# Fitting an antibody to a YlxR domain

A lone tryptophan sits in a helix of the YlxR domain-containing protein from Poribacteria bacterium. It marks the site approached here by an antibody Fv. Nobody has measured binding for these designs: every structure and outcome is a computed prediction.

Target: MKLLKDVIRTCIGCRGKFSQKTLLRFVCQKNETLRIDNRRRLHGRGAYVCRSQPCIQKAFKAPRRINSLLRVQLTNEVIEPFEKVLLQWTEKSAGTTGKKEELS

Starting design: VH: EVQLVQSGAEVKKPGSSVKVSCKASGYTFIFYTMHWVRQAPGQGLEWIGEINLLYDVIKYNQKFKDRATLTVDKSTSTAYMELSSLRSEDTAVYYCAREDIFGAPAKFDVWGQGTLVTVSS VL: DIQMTQSPSSVSASVGDRVTITCKASQSVDDELAWYQQKPGKSPKLLIYKGSSLQSGVPSRFSDSGSGTDFTLTISSLQPEDFATYFCQQLYSDPVTFGGGTKVEIK

Computed backbone of the complex, before any changes:
Amino acid sequence: MKLLKDVIRTCIGCRGKFSQKTLLRFVCQKNETLRIDNRRRLHGRGAYVCRSQPCIQKAFKAPRRINSLLRVQLTNEVIEPFEKVLLQWTEKSAGTTGKKEELS
Amino acid sequence: EVQLVQSGAEVKKPGSSVKVSCKASGYTFIFYTMHWVRQAPGQGLEWIGEINLLYDVIKYNQKFKDRATLTVDKSTSTAYMELSSLRSEDTAVYYCAREDIFGAPAKFDVWGQGTLVTVSS
Amino acid sequence: DIQMTQSPSSVSASVGDRVTITCKASQSVDDELAWYQQKPGKSPKLLIYKGSSLQSGVPSRFSDSGSGTDFTLTISSLQPEDFATYFCQQLYSDPVTFGGGTKVEIK
């Protein structure tokens, strides 16, 4: 069974390689909507990004990067609100500690 | 301090409805999914459903799909669970519990104190 | 739906005893399993979640093991405050399901 806790993924922002447990996973549903899916309950291609503001900003500065990776054609009307939520989240919950890529 | 404070106990007649509230404080409400779980006297826990506040997506346990309604008021950070067509077997303590939408490990880390709903004629 | 089966349904034990509770899933839940403690009249309290992580403030005498379908909660040296009912929970797939519970009682 390939359900390893230590599966390595690439952050779409910084291009670093990390355990997928330390990264934030998101998917596109119905080719229309970005969803956070850390529990991998949703089917489809996943993109991964560090739980840090610089990596999120870098990942989302060009919607073409997201669309290419997920093989979709999302507009800024979908992508920009999603980035805003992620940035607000990092500032409110993980900003001071950065989670340190630690599984608690 | 993170808290989920639920409305008080209710006594209801068969066939009626109940609406239980769960007021959240001490955290960013929309970053958590609110779950509802019930426990009949002397019994185990039964999941009713969840509402994801970030995407306004609601999921129900199929057993309750036709009778349960989950709603939220984001302005007051309050979640609601309404159960209709009550029967005596709906007598239970009803809990709200939160789950971090961004959390790498899924967990219900904070629970409300519970609301006893008694259904009797 | 993934059925969670706990055993035993109850156990009588003394302070200082080692108590072991099992939880079996009807299909693999990977490591997406949590354990809760519940005392009479109280809401459940999270003890352990994915990857055998102890929730903050939970004593180290609580531990778990397993993955896939078979999971075990262990209390290494039972204390008076540990007499309670314990539930497992899977969060791997919808609907979320719980084990039937194991009541740990004073012998």

Antibody residues carry H: or L: for the heavy or light chain, and target residues have no prefix. Numbering runs sequentially along each chain. Each variant is built on, and compared with, the current lead, initially the starting design.

## The light-chain edge and the heavy-chain loops

Problem: Is the L:Y49E, L:G51P variant worth synthesizing for tighter binding?

Solution: No, it is predicted to bind far worse. Neither framework L:Y49 nor L:G51 in CDR-L2 steadily touches the target, so lost contacts offer no explanation. The variant cannot be placed reliably; perhaps the new charge or the rigid proline disturbs the antibody itself.

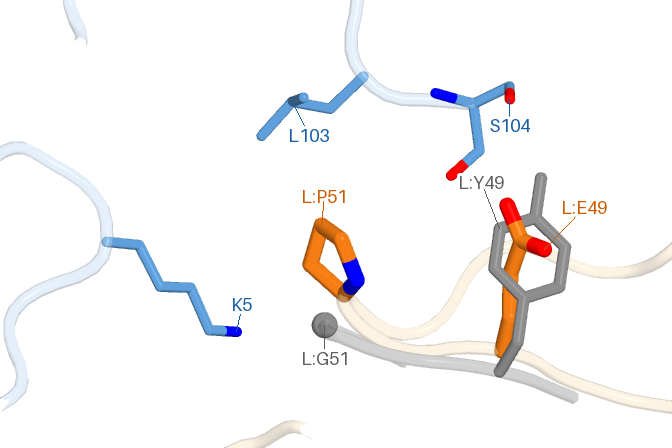
L:Y49E and L:G51P are overlaid on the earlier pose near K5, L103 and S104, with old side chains gray, new ones orange and target residues blue. The close-ups each come from a single predicted structure, whose polar contacts are dashed; the text counts only contacts that most of the models share.

Problem: Would H:F102D tighten or loosen the grip on the target?

Solution: Loosen it greatly, the prediction says. In CDR-H3, H:F102 nestles against L24, I36, L86 and the tryptophan, W89, while its backbone hydrogen-bonds to N38 and R51. Aspartate leaves no dependable pose, probably because a small, charged group suits this greasy pocket poorly.

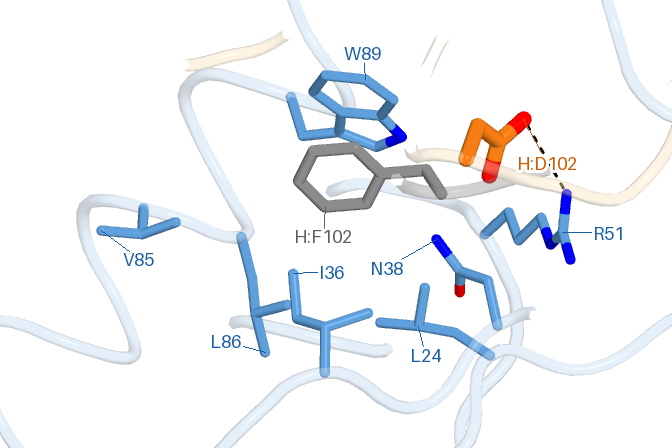
H:F102D is shown among L24, I36, L86 and W89.

Problem: Is the H:L54W, H:E99S variant going to bind worse?

Solution: Yes, much worse in the model. H:L54 in CDR-H2 rests on V85, and H:E99 in CDR-H3 forms a salt bridge with R39. The variant's placement is uncertain; added bulk, lost charge or both could be responsible.

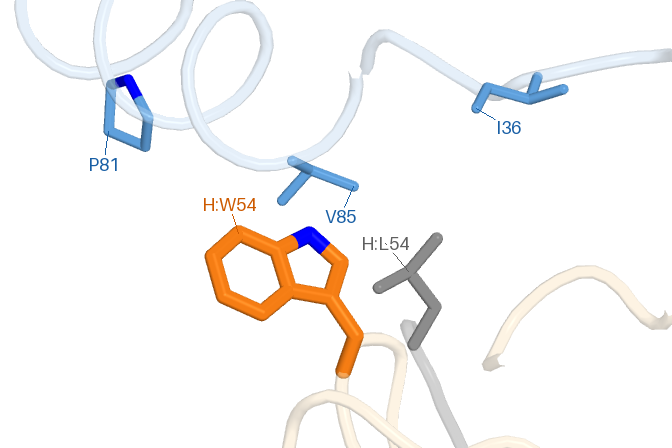
H:L54W appears beside I36, P81 and V85.

Problem: Does H:F102L with H:A106N improve, impair or maintain binding?

Solution: It is expected to impair it severely, and no clear pose emerges. Leucine may underfill the phenylalanine's pocket, while asparagine adds polar bulk where H:A106, also in CDR-H3, lies against R39.

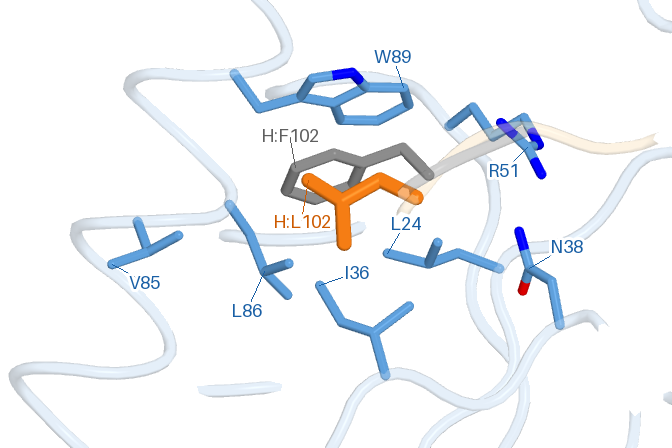
H:F102L is laid onto the earlier pose among L24, I36, L86 and W89.

Problem: Is the H:Y55F, L:L91Y variant a stronger binder?

Solution: No, it is modelled as far weaker, with an unresolved pose. H:Y55 in CDR-H2 leans on R35 and hydrogen-bonds to the I36 backbone, and phenylalanine lacks the hydroxyl for that bond. Tyrosine may also crowd R39, which L:L91 in CDR-L3 touches.

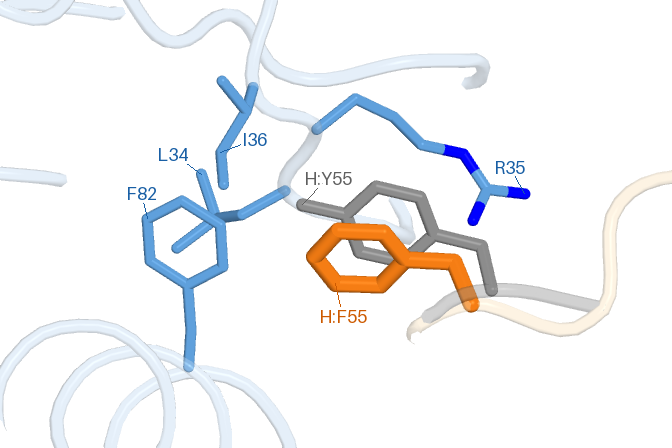
H:Y55F is superimposed on the earlier pose near R35 and I36.

## Around the target's strand and helix

Problem: Is the H:V57D, L:E32D variant worth making for tighter binding?

Solution: Yes, predicted binding is far better, and it becomes the current lead. In CDR-H2, H:V57 only grazes R35, whereas aspartate forms a salt bridge with it. H:F102 also gains contact with V85. Position L:32 in CDR-L1 has no steady contact before or after, so the charge pair is the likelier cause, though neither swap is tested alone.

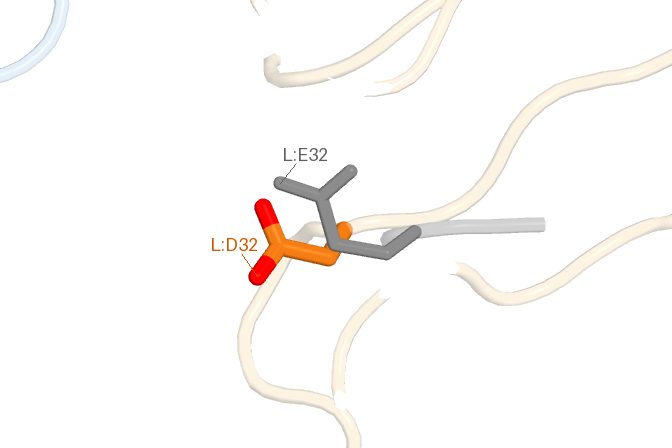
L:E32D is shown with no target residue near enough to draw.

Problem: Would H:A106L tighten or loosen the grip?

Solution: Neither, by the prediction, so the current lead stays. H:A106 no longer holds a steady contact in this lead. Leucine reaches R39, but that extra touch apparently adds little.

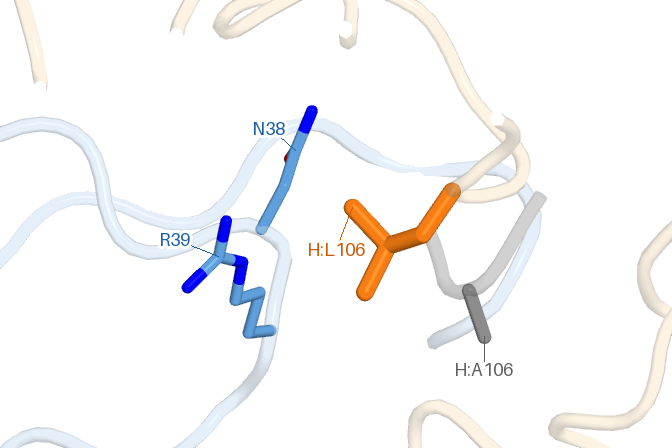
H:A106L appears beside N38 and R39.

Problem: Is the H:F31M, L:S93W variant going to bind worse?

Solution: Yes, computed binding is far worse, with no trustworthy pose. H:F31 in CDR-H1 lies against Q88 and W89, while L:S93 in CDR-L3 just brushes R41. Flexible methionine may cover the helix less well than a flat ring, or tryptophan may not fit.

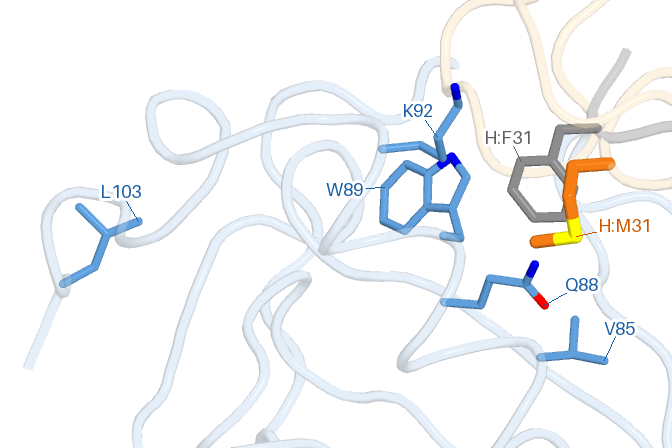
H:F31M is shown with Q88, W89 and K92.

Problem: Does H:I30P with H:D57E improve, impair or maintain binding?

Solution: It is predicted to maintain it, and neither swap is kept. Glutamate preserves the R35 salt bridge, suggesting that charge matters more than length here. Position H:30 in CDR-H1 has no steady contact either way, and H:L54 slips off V85.

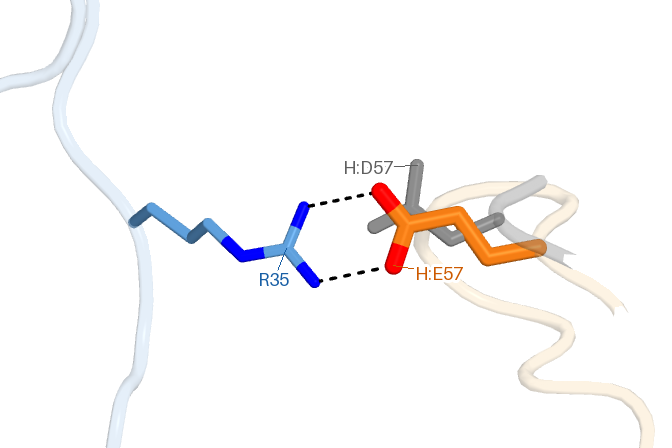
H:D57E appears beside R35.

Problem: Is the H:I101W, H:F102I variant a stronger binder?

Solution: No, it is expected to bind about as well, so the current lead stands. In a shifted pose, H:W101 keeps the I36 contact but loses a backbone hydrogen bond to N38. H:I102 retains I36, W89 and its backbone bonds while releasing V85 and L86, and L:L91 gains R39. The larger neighbour may offset the smaller pocket residue.

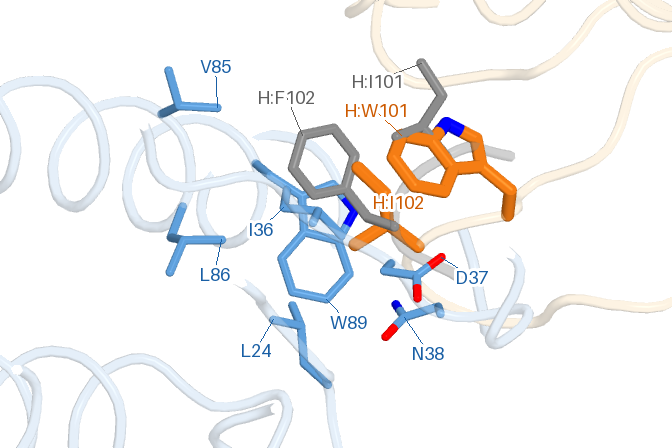
H:I101W and H:F102I are shown among I36, N38, L86 and W89.

Problem: Is the H:Y55D, H:A104P variant worth synthesizing for tighter binding?

Solution: Probably not; predicted binding looks unchanged, and the swaps are dropped. H:D55 trades tyrosine's packing and hydrogen bond for a salt bridge with R35, possibly an even exchange. In CDR-H3, H:A104 skims R51, and proline skims N38 instead. As the pose moves, H:D57 settles against R35 and H:F102 leaves V85.

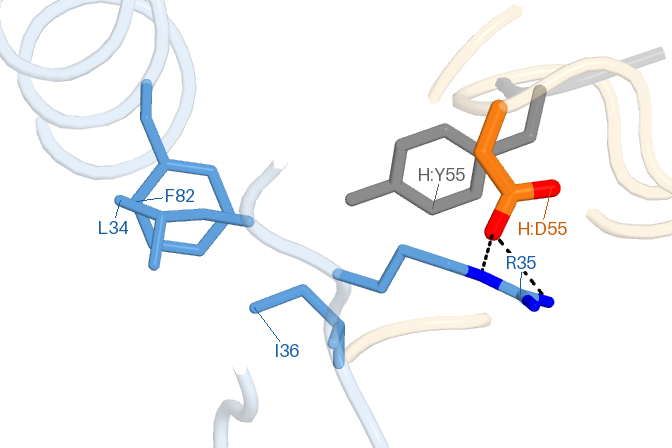
H:Y55D appears with L34, R35, I36 and F82.

## The arginine loop and its surroundings

Problem: Would L:V96F tighten or loosen the grip?

Solution: Tighten it, in the model, making this the current lead. L:V96 in CDR-L3 has no steady contact, but phenylalanine lies against R39. The larger side chain probably spans a gap and offers the arginine a flat surface.

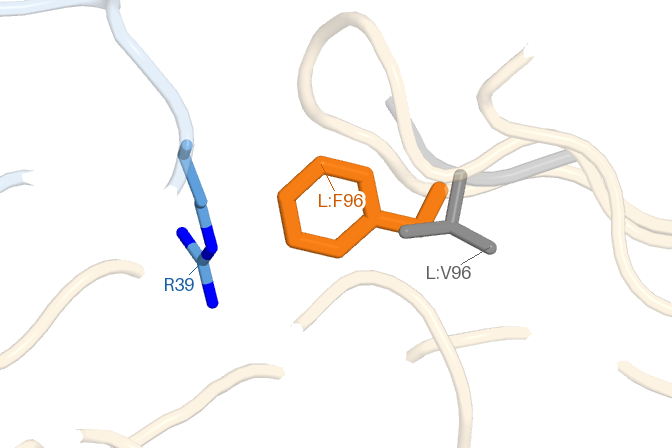
L:V96F is shown beside R39.

Problem: Is the H:E99L, H:G103Y variant going to bind worse?

Solution: Yes, it is predicted to bind worse. Leucine reduces the R39 salt bridge to a glancing touch. In CDR-H3, H:G103 makes backbone hydrogen bonds to N38 and R51, which tyrosine exchanges for contact with the target's E101. The pose shifts: H:A106 gains R39, but H:E50 loses its bridge to R39, and H:F102 leaves V85 and L86. Either swap could be responsible.

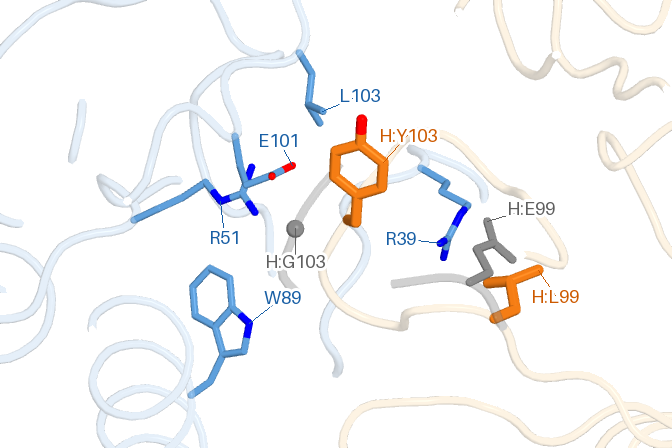
H:E99L and H:G103Y appear with the target's R39, R51 and E101.

Problem: Does H:E50Q with H:V110L improve, impair or maintain binding?

Solution: It is expected to impair it. Neutral glutamine in CDR-H2 loses the R39 salt bridge, while position H:110 in CDR-H3 has no steady contact either way. The altered pose also separates H:F102 from V85, H:G103 from N38, and L:D32 from its salt-bridge partner in this lead, R41. The missing charge is a plausible but unproven cause.

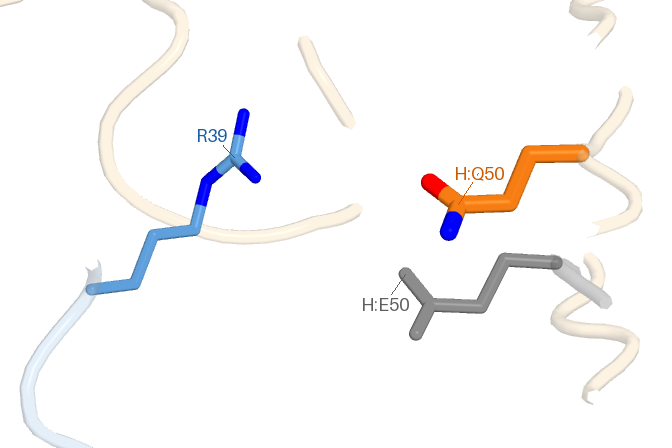
H:E50Q is shown beside R39.

Problem: Is the H:L53T, H:P105D variant a stronger binder?

Solution: Yes, it is modelled as stronger and becomes the current lead. H:P105 in CDR-H3 rests against N38 and R39, whereas aspartate hydrogen-bonds to R39 through its backbone. In the new pose, the H:D100 and H:G103 backbones also bond to R39, and H:E99 bridges to R41. The H:E50 and L:D32 bridges go, as does the contact of H:F102 with V85. Replacing proline may free the loop to rearrange, although H:L53T in CDR-H2, without steady contact before or after, could contribute indirectly.

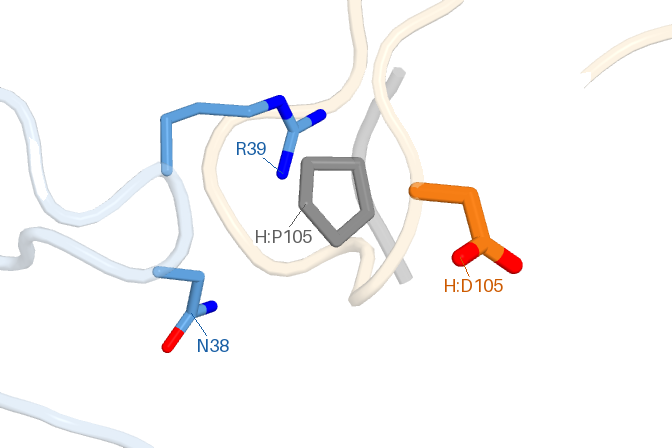
H:P105D appears with N38 and R39.

Problem: Is the H:D57Y, H:A106D variant worth making for tighter binding?

Solution: No, computed binding is far worse. Tyrosine gives up the R35 salt bridge and lies against R41, while H:D106 turns packing on R39 into a salt bridge. The shifted pose adds hydrogen bonds to W89 and K92 and pairs H:E50 with R41. However, H:E99 loses R41, H:D100 loses R39 and H:F102 loses L24. The gains apparently fail to cover the losses.

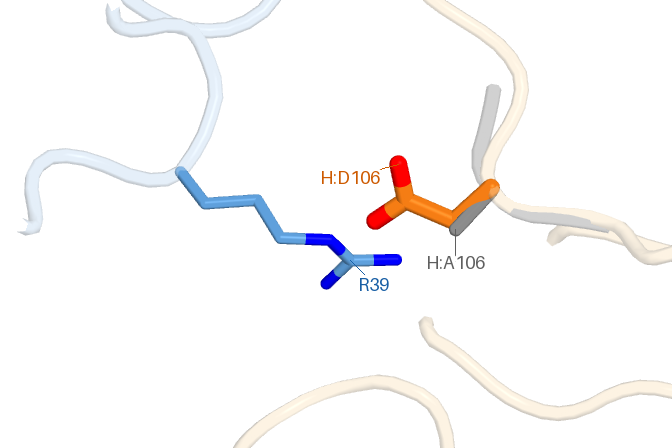
H:A106D is shown beside R39, with the old binder laid onto the new pose.

Problem: Would H:F31L with H:D57K tighten or loosen the grip?

Solution: Loosen it sharply, by the prediction, leaving no reliable pose. Leucine removes the ring that covers Q88, W89 and K92, and lysine puts a positive charge where aspartate pairs with R35. Both could hurt.

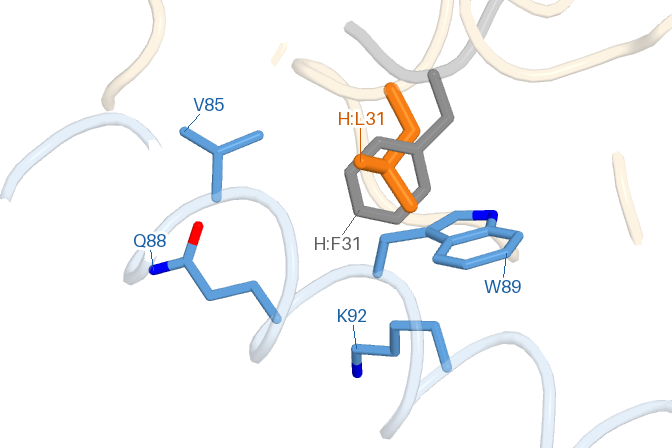
H:F31L appears with V85, Q88, W89 and K92.

## The whole interface

The best design carries H:L53T, H:V57D, H:P105D, L:E32D and L:V96F. It is predicted to bind far better than the start, with a confidently modelled interface.

Final design: VH: EVQLVQSGAEVKKPGSSVKVSCKASGYTFIFYTMHWVRQAPGQGLEWIGEINTLYDDIKYNQKFKDRATLTVDKSTSTAYMELSSLRSEDTAVYYCAREDIFGADAKFDVWGQGTLVTVSS VL: DIQMTQSPSSVSASVGDRVTITCKASQSVDDDLAWYQQKPGKSPKLLIYKGSSLQSGVPSRFSDSGSGTDFTLTISSLQPEDFATYFCQQLYSDPFTFGGGTKVEIK

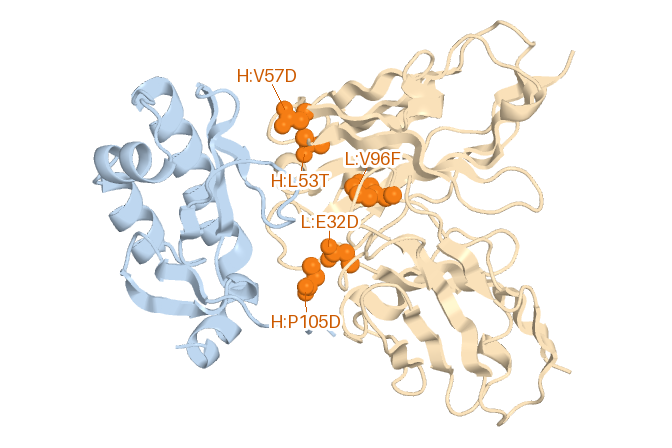
The final complex is shown with the target pale blue, the binder pale orange and side chains that differ from the start as orange spheres.

Around W89, the predictions favor hydrophobic cover, with phenylalanines at H:31 and H:102, though isoleucine at H:102 is tolerated beside H:W101. Along the strand, they favor an acid at H:57 facing R35, and a polar partner at H:55, either tyrosine or, alongside H:A104P, aspartate.

At the arginine loop, they favor an acid at H:99, a CDR-H3 backbone able to hydrogen-bond to R39, as with H:G103 and H:D105, and an aromatic ring at L:96, which ends up against R41.

The clearest thing to avoid is aspartate in the H:102 pocket. Paired swaps also argue, less directly, against removing acids that face the arginines and against large rings at H:54, H:103, L:91 or L:93.